Scientist: A lysine on one helix of ClpS, the ATP-dependent Clp protease adapter protein, sits among the light-chain loops of our starting antibody Fv.

The target sequence is: MPTTSTPPTTLTAAAPTLPVEAPDADVEEHTDLDQPWNVIVWNDPVTLMSYVVYVLRKLFGYDEATATQLMLQVHHEGKAVVASEPREKAEHYVSRLHAHGLHATLSRA

The starting antibody is: VH: QVQLVQSGAEVKKPGASVKVSCKASGYTLTFAIVNWVRQAPGQGLEWMGEIQIDSGFTYYDEKFQGRVTMTRDTSISTAYMELSRLRSDDTAVYYCARLQLVNNILNLYWGQGTTVTVSS VL: DIQMTQSPSFLSASVGDRVTITCRASQSIQDFLAWYQQKPEKAPKRLIYKASTLESGVPSRFSGSGSGTEFTLTISSLQPEDFATYYCQQDLGDPWTFGQGTKLEIK

The predicted pose of the binder on its target:
């Protein structure tokens, strides 16, 4: 089963360095300039649909209905965005998806 | 059909470091996750962290942040856990546990354990 | 972090008894619950994953049930080799967390 060891990131490994604004005292989570990255799961005709649902529930905590809808999107449309996260967390998810045997990449939202 | 063999027992003094190895043999894939779990004498199981073998990404339990480093060398199918600034309550058996998809089943394999004794 | 609480901590029983061990999660973990058996000086052995799915080679006297926050391991007719410590473990998301263990001793 070919796995994506080369995610379709945009050219160059140099990620943009986002400017970091001084945090507002009322905003504790993040800076306004962080852009999310999409975690994309790709269709693989040899992987069982029920296994895809299982992995999405396990890794992302989705309920069965949500995971099933994402799996159907993967099956019928060839891919689905299964999460949007800051870059480091998105890379972590892609790595975990690979460890669970799914074809996954990341791209800018 | 995956076997994990860990490095041998270690005796250390407080303040030292220990590095435990976990070598996988058999049908091993680079898309795997190795977890490290320890067990102090007479105590339960304590998860320390994980390393994702393909990427090298790690995630550590907060208790061990700053003291633990997990690495791997994929050319020899070996994962490592290093614990620094040892103290007597780090005396435990240290296990590696590998999660890997084999024959369409997500399998969990355990190493035999490595006893680390920290005494002055 | 998701906390796992087992009960009882100690259980004394005779060969042939039906025993039940419970595990409670601090928040819903769906069915992402595993049960382990550990004998002295041995690595843990996973018996059940996904709350109720037996590992290959595990005797059918072992069964698991539950979902959400409450889970049960049952041994229907205790055998001599079943005297061990049992742990539950949640596997939802990244960090594993284990229950504190239940030591099953011979009466």
């Amino acid at each position: 089963m070919p796995t994506t060891s080369t995610p379709p990131t945009t050219l160059t490994a140099a990620a943009p360095t986002l400017p970091v604004e001084a945090p507002d005292a009322d905003v504790e989570e993040h800076t306004d300039l962080d852009q999310p990255w999409n975690v994309i799961v790709w269709n693989d005709p040899v992987t069982l649909m029920s296994y895809v649902v299982y992995v999405l529930r396990k890794l992302f905590g989705y309920d069965e209905a949500t995971a099933t809808q994402l799996m159907l999107q993967v099956h019928h449309e060839g891919k689905a965005v299964v999460a949007s996260e800051p870059r480091e967390k998105a890379e972590h998810y892609v790595s975990r998806l690979h460890a669970h045997g799914l074809h996954a990449t990341l791209s800018r939202a | 059909q995956v076997q994990l063999v860990q490095s041998g027992a270690e005796v250390k003094k407080p303040g030292a470091s220990v590095k435990v190895s976990c070598k996988a043999s058999g049908y091993t894939l680079t898309f795997a996750i190795v977890n490290w779990v320890r067990q102090a004498p007479g105590q339960g199981l304590e998860w320390m962290g994980e390393i994702q073998i393909d990427s090298g990404f790690t995630y550590y339990d907060e208790k061990f942040q700053g003291r633990v480093t997990m690495t791997r060398d994929t050319s020899i199918s070996t994962a490592y856990m290093e614990l620094s600034r040892l103290r007597s309550d780090d005396t435990a058996v240290y296990y590696c546990a590998r999660l890997q998809l084999v024959n369409n089943i997500l399998n969990l394999y355990w190493g035999q354990g490595t006893t680390v004794t920290v005494s002055s | 972090d998701i906390q796992m609480t087992q009960s009882p901590s100690f259980l004394s029983a005779s060969v042939g008894d039906r025993v039940t061990i419970t595990c409670r999660a601090s928040q819903s973990i769906q069915d992402f619950l595993a049960w382990y058996q550990q004998k002295p000086e041995k690595a843990p052995k996973r018996l059940i994953y996904k709350a109720s799915t037996l590992e290959s080679g595990v005797p059918s006297r072992f069964s698991g049930s539950g979902s959400g926050t409450e889970f049960t391991l049952t041994i229907s007719s205790l055998q001599p080799e079943d005297f061990a410590t049992y742990y539950c473990q949640q596997d939802l998301g990244d960090p594993w967390t284990f229950g504190q263990g239940t030591k099953l001793e011979i009466k």

How should I read the mutants?

Colleague: All structures and binding outcomes here are computed estimates, and none has been measured. Your lysine is K58. Target residues have no prefix, while antibody residues take H: for the heavy chain or L: for the light. Numbering is sequential along each chain. Each mutant is built on the running best and compared with it, beginning with the starting design.

Scientist: What happens with H:L106->T/L:D91->A, in CDR-H3 and CDR-L3?

Colleague: It ranks far lower. In the start, H:L106 rests against target H100 and L:D91 forms a salt bridge with K58. Threonine offers less nonpolar surface and alanine has no charge, so either could hurt. The mutant cannot be placed reliably on the target, which leaves its contacts unknown.

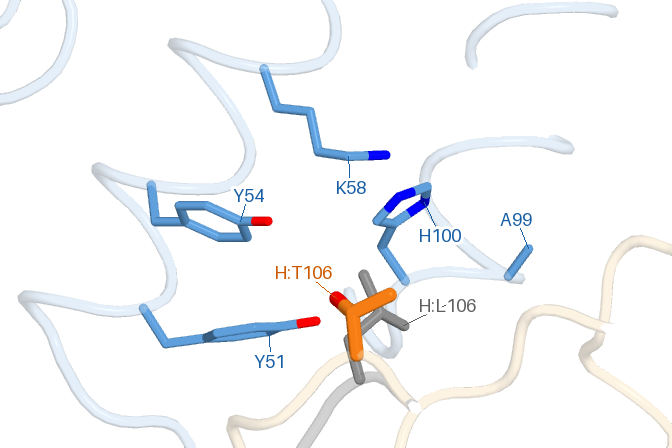
H:L106->T is laid onto the earlier pose, with the old side chain gray, the new one orange, and target Y51, Y54, K58, A99 and H100 blue. Here and below, any dashes link polar atoms that lie close in one sampled model; the text goes by what most predictions agree on, which may be fewer bonds.

Scientist: And H:Q52->N/L:Q30->D, in CDR-H2 and CDR-L1?

Colleague: That pair is computed to be unfavorable. H:Q52 hydrogen bonds to target H92 and S95, whereas the shorter asparagine bonds only to S95. L:Q30 hydrogen bonds to R57 and the Y62 backbone, and aspartate exchanges those bonds for a salt bridge with R57. H:Y59 and L:D94 also pick up contacts with H92. The lost reach may outweigh these gains, though neither substitution is isolated.

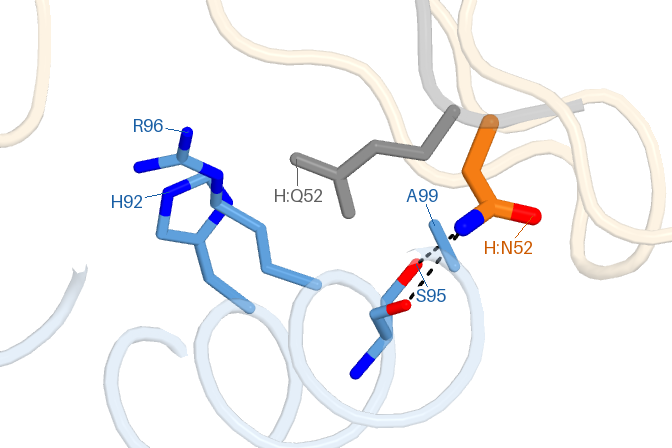
H:Q52->N is shown with target H92, S95, R96 and A99.

Scientist: How about L:Q30->H/L:D91->Q?

Colleague: By the model, it is much less likely to bind, and no dependable pose emerges. Histidine may not reproduce glutamine's bonds to R57 and the Y62 backbone, and neutral L:Q91 cannot form a salt bridge with K58. Both mutants that replace L:D91 fare badly, but each carries another substitution, so the blame is uncertain.

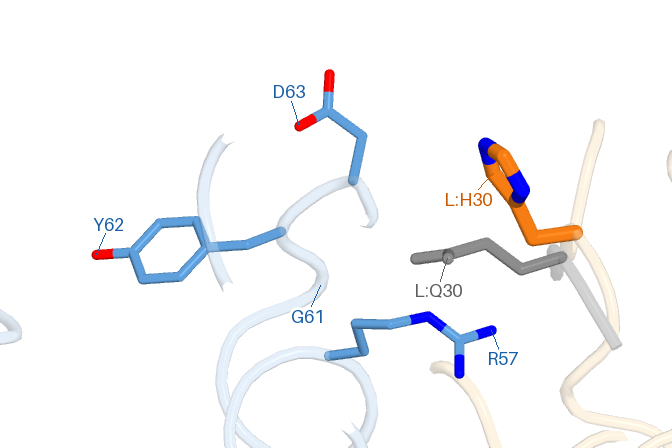
L:Q30->H is overlaid on the earlier pose beside target R57, G61, Y62 and D63.

Scientist: What does H:F57->S do in CDR-H2?

Colleague: It ranks lower. The phenylalanine ring lies across E91, H92 and S95 on a target helix, while serine only grazes the latter two. A new hydrogen bond from L:D94 to H92 does not make up the difference. This stretch of helix seems to prefer a broad side chain covering it.

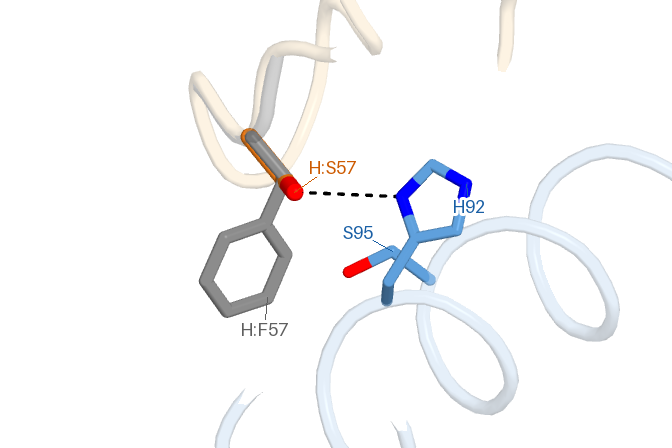
H:F57->S appears with target H92 and S95, the old binder laid onto the new pose.

Scientist: Take H:Y59->Q/L:L92->Y, in CDR-H2 and CDR-L3.

Colleague: The combination is computed to be strongly unfavorable. In the start, H:Y59 only brushes target H92, and L:L92 packs against K58. A rigid tyrosine ring might fit poorly where leucine meets the lysine, but there is no trustworthy pose to check, and the heavy-chain substitution could contribute.

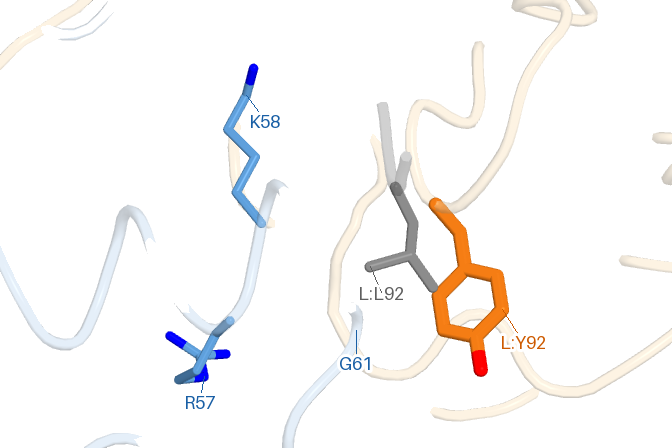
L:L92->Y is placed on the earlier pose with target R57, K58 and G61.

Scientist: And L:L92->W alone?

Colleague: It ranks far lower. Here the loss belongs to one position, where tryptophan replaces the leucine against K58. The model finds no convincing arrangement, so crowding is an inference, although it would fit the tyrosine mutant too.

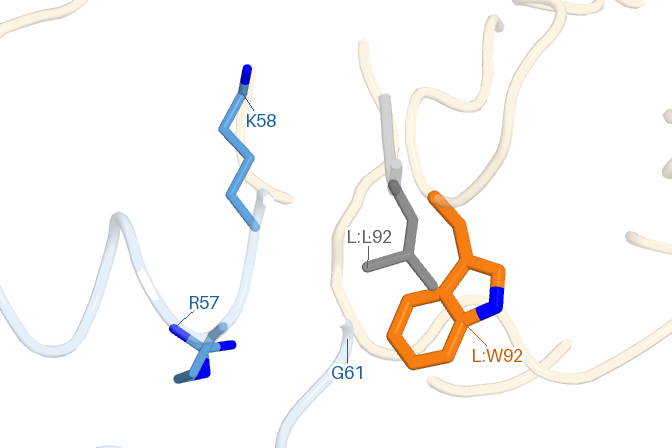
L:L92->W is drawn on the earlier pose near target R57, K58 and G61.

Scientist: What about L:F32->E, in CDR-L1?

Colleague: The model makes this mutant much less likely to bind. L:F32 packs against Y54, R57 and K58, and with glutamate the pose becomes uncertain. An acid might look suited to two basic neighbors, but arginine and lysine also have long hydrocarbon stems. Together with Y54, those probably form a surface better suited to a nonpolar ring. The start remains the running best.

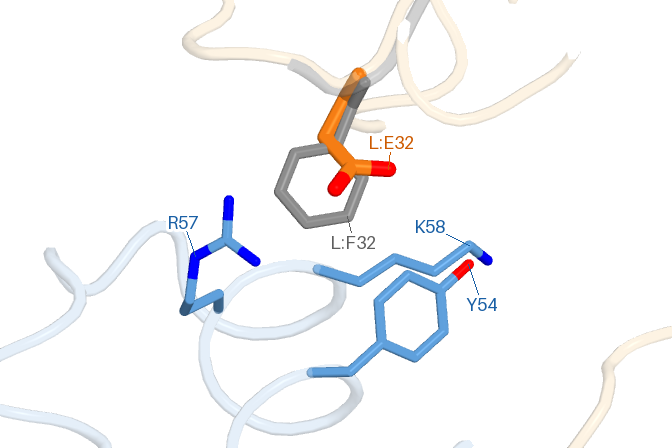
L:F32->E is set on the earlier pose beside target Y54, R57 and K58.

Scientist: How does H:F31->Y/H:Q52->L fare, in CDR-H1 and CDR-H2?

Colleague: It ranks far higher and becomes the running best, so both substitutions carry forward. H:Y31 packs against target H98, as phenylalanine does. H:L52 gives up glutamine's hydrogen bonds to H92 and S95 and lies against S95 and R96. Nonpolar packing along the arginine may be worth more than those bonds, which compete with water, but neither substitution can take the credit alone. The gain comes despite losing the salt bridge between L:D91 and K58.

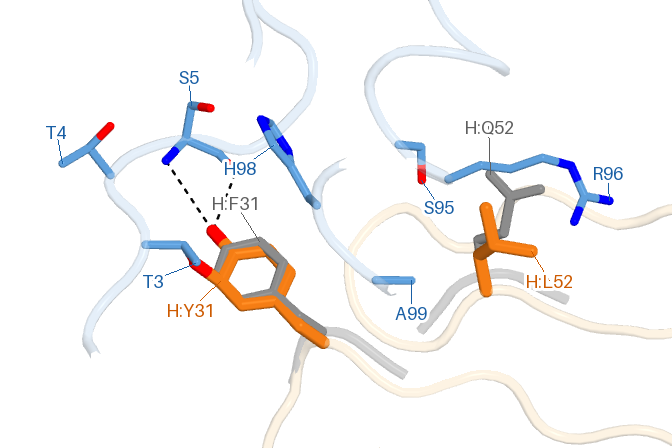
H:F31->Y/H:Q52->L is shown with target T3, T4, S5, S95, R96, H98 and A99.

Scientist: From there, what of H:E50->R/H:L101->F, in CDR-H2 and CDR-H3?

Colleague: This is computed to be highly unfavorable. H:E50 forms a salt bridge with R96, so arginine would bring like charges together. H:L101 rests on Y51, where phenylalanine adds bulk. Repulsion and crowding are both plausible, and the mutant gives no reliable structure to help tell them apart.

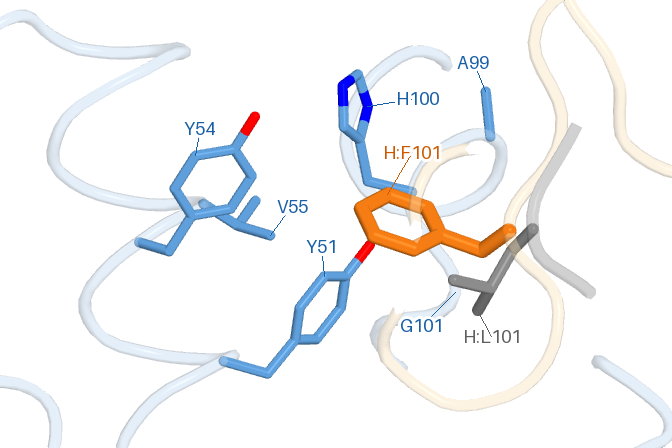
H:L101->F is laid onto the earlier pose among target Y51, Y54, V55, A99, H100 and G101.

Scientist: And H:I33->E, in CDR-H1?

Colleague: It is less likely to bind, by the model. Isoleucine packs against the small, nonpolar A99, while glutamate leaves that contact and only skims H100. The salt bridge from H:E50 to R96 also disappears, although H:N104 gains packing against L48. A charge is probably a poor partner for the alanine's methyl group.

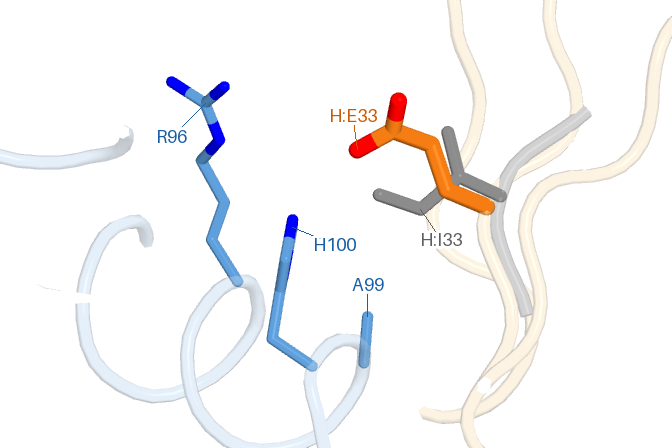
H:I33->E appears beside target R96, A99 and H100.

Scientist: What comes of L:F32->H?

Colleague: That mutant ranks far lower. Histidine keeps a ring where phenylalanine meets Y54, R57 and K58, but a smaller, more polar one, and the model cannot settle on a pose. Taken with the glutamate result, this suggests that the patch needs a hydrophobic face and that aromaticity alone is not enough.

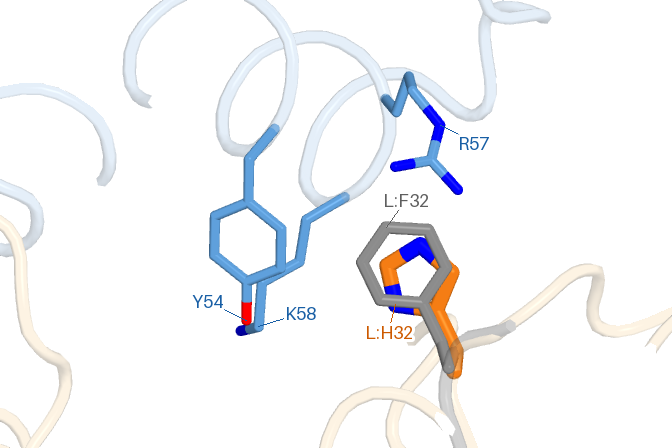
L:F32->H is overlaid on the earlier pose with target Y54, R57 and K58.

Scientist: How about H:L101->A?

Colleague: It is computed to be favorable, and it joins the running best. Leucine packs against Y51, whereas alanine sits against target H100. Further along CDR-H3, H:N104 gains hydrogen bonds to the backbones of V46 and L48, plus packing against T47, while L:G93 loses its backbone bond to K58. The smaller side chain may let CDR-H3 settle against the target's loop, so the benefit could lie in a neighbor's contacts.

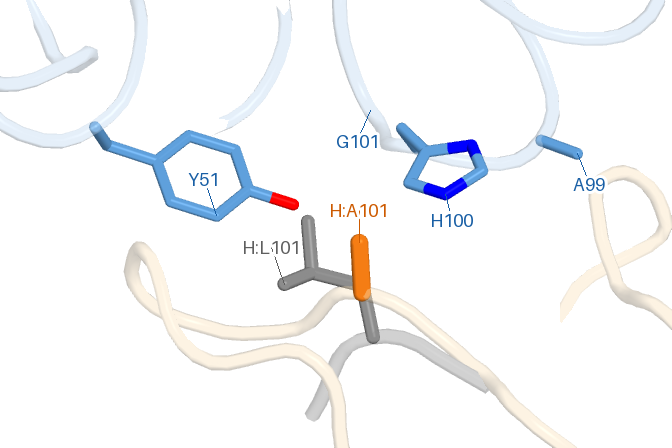
H:L101->A is shown with target Y51, A99, H100 and G101.

Scientist: What does H:Y31->N do?

Colleague: It ranks about the same, and the running best keeps tyrosine. Asparagine preserves the packing against target H98 and also meets A99, so a ring seems unnecessary here. That hints that H:L52 matters more in the earlier pair, without proving it.

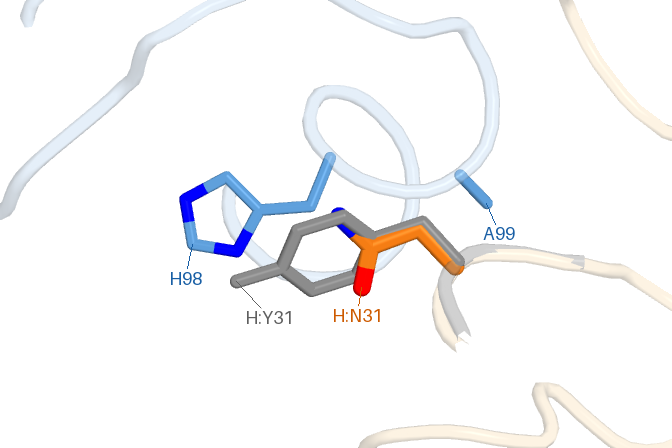
H:Y31->N appears with target H98 and A99, the old binder laid onto the new pose.

Scientist: And H:I33->P/H:Y59->S?

Colleague: By the model, binding is much less likely. Proline still touches A99, as isoleucine does. In the running best, H:Y59 hydrogen bonds to target H92 and packs against H92 and R96, but serine hardly reaches H92. The antibody shifts on the target, and H:L106 gains contact with Y54. The cause could be the missing tyrosine, proline's constraint on the backbone, or both.

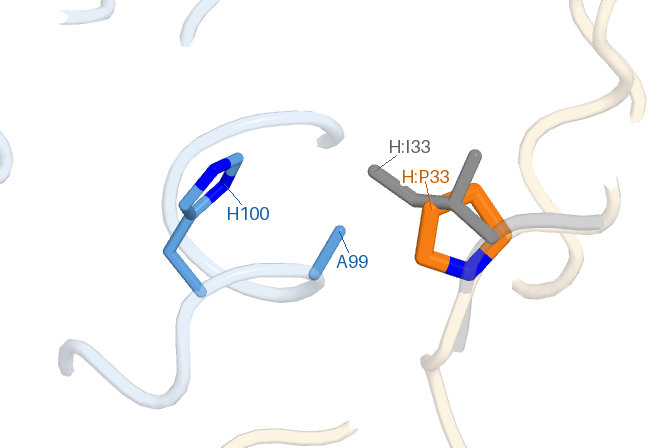
H:I33->P is drawn beside target A99 and H100.

Scientist: What about H:A101->V?

Colleague: It is computed to be roughly neutral, so alanine stays. Valine keeps the contact with target H100 and adds one with Y51, for no clear gain. Since leucine also touches Y51 yet ranks below alanine, compactness seems to matter more here than reaching that tyrosine.

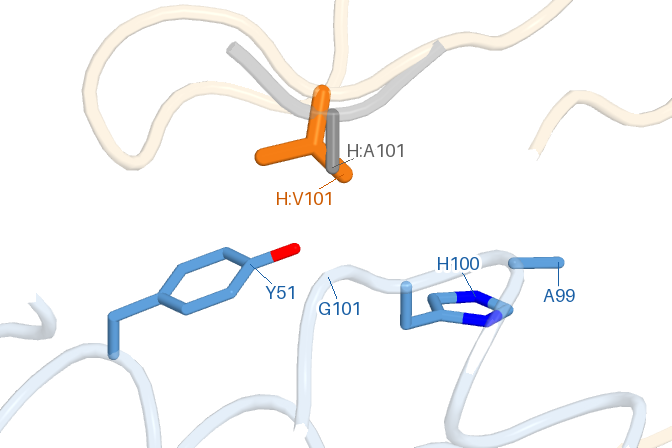
H:A101->V is shown among target Y51, A99, H100 and G101.

Scientist: Which design is best overall?

Colleague: The one carrying H:F31->Y/H:Q52->L/H:L101->A, with the light chain unchanged. It ranks far higher than the start, and its interface is predicted with confidence.

Its sequence is: VH: QVQLVQSGAEVKKPGASVKVSCKASGYTLTYAIVNWVRQAPGQGLEWMGEILIDSGFTYYDEKFQGRVTMTRDTSISTAYMELSRLRSDDTAVYYCARLQAVNNILNLYWGQGTTVTVSS VL: DIQMTQSPSFLSASVGDRVTITCRASQSIQDFLAWYQQKPEKAPKRLIYKASTLESGVPSRFSGSGSGTEFTLTISSLQPEDFATYYCQQDLGDPWTFGQGTKLEIK

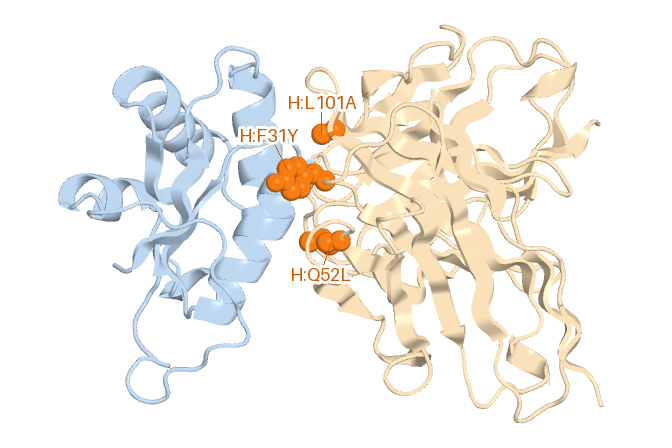
The whole final complex is shown with the target pale blue, the binder pale orange, and the side chains that differ from the start as orange spheres.

Scientist: So what does this target want from a binder?

Colleague: On the helix bearing Y54, R57 and K58, the predictions favor a hydrophobic ring at L:F32. Around it, L:Q30 hydrogen bonds to R57 and the Y62 backbone, L:D31 pairs with R57, and L:K50 lies against Y54. The best design keeps L:D91 but has no salt bridge to K58.

Along the helix from E91 to H100, they favor broad packing from H:F57 and aliphatic side chains at H:I33 and probably H:L52. The acids H:E50 and L:D94 pair with R96, H:S55 bonds to S95, H:Y59 engages H92 and R96, and H:L106 covers H100, though none of these is tested alone. Against H98, H:Y31 and H:N31 serve about equally. In CDR-H3, the preference is for a compact H:A101 or H:V101, and with alanine H:N104 reaches the backbone of the target's loop.

The predictions argue against glutamate or histidine in place of L:F32, a bulky ring in place of L:L92, an acid in place of H:I33, and trimming H:F57 to serine. Reversing the charge of H:E50 or neutralizing L:D91 also looks risky, although that evidence comes only from paired substitutions.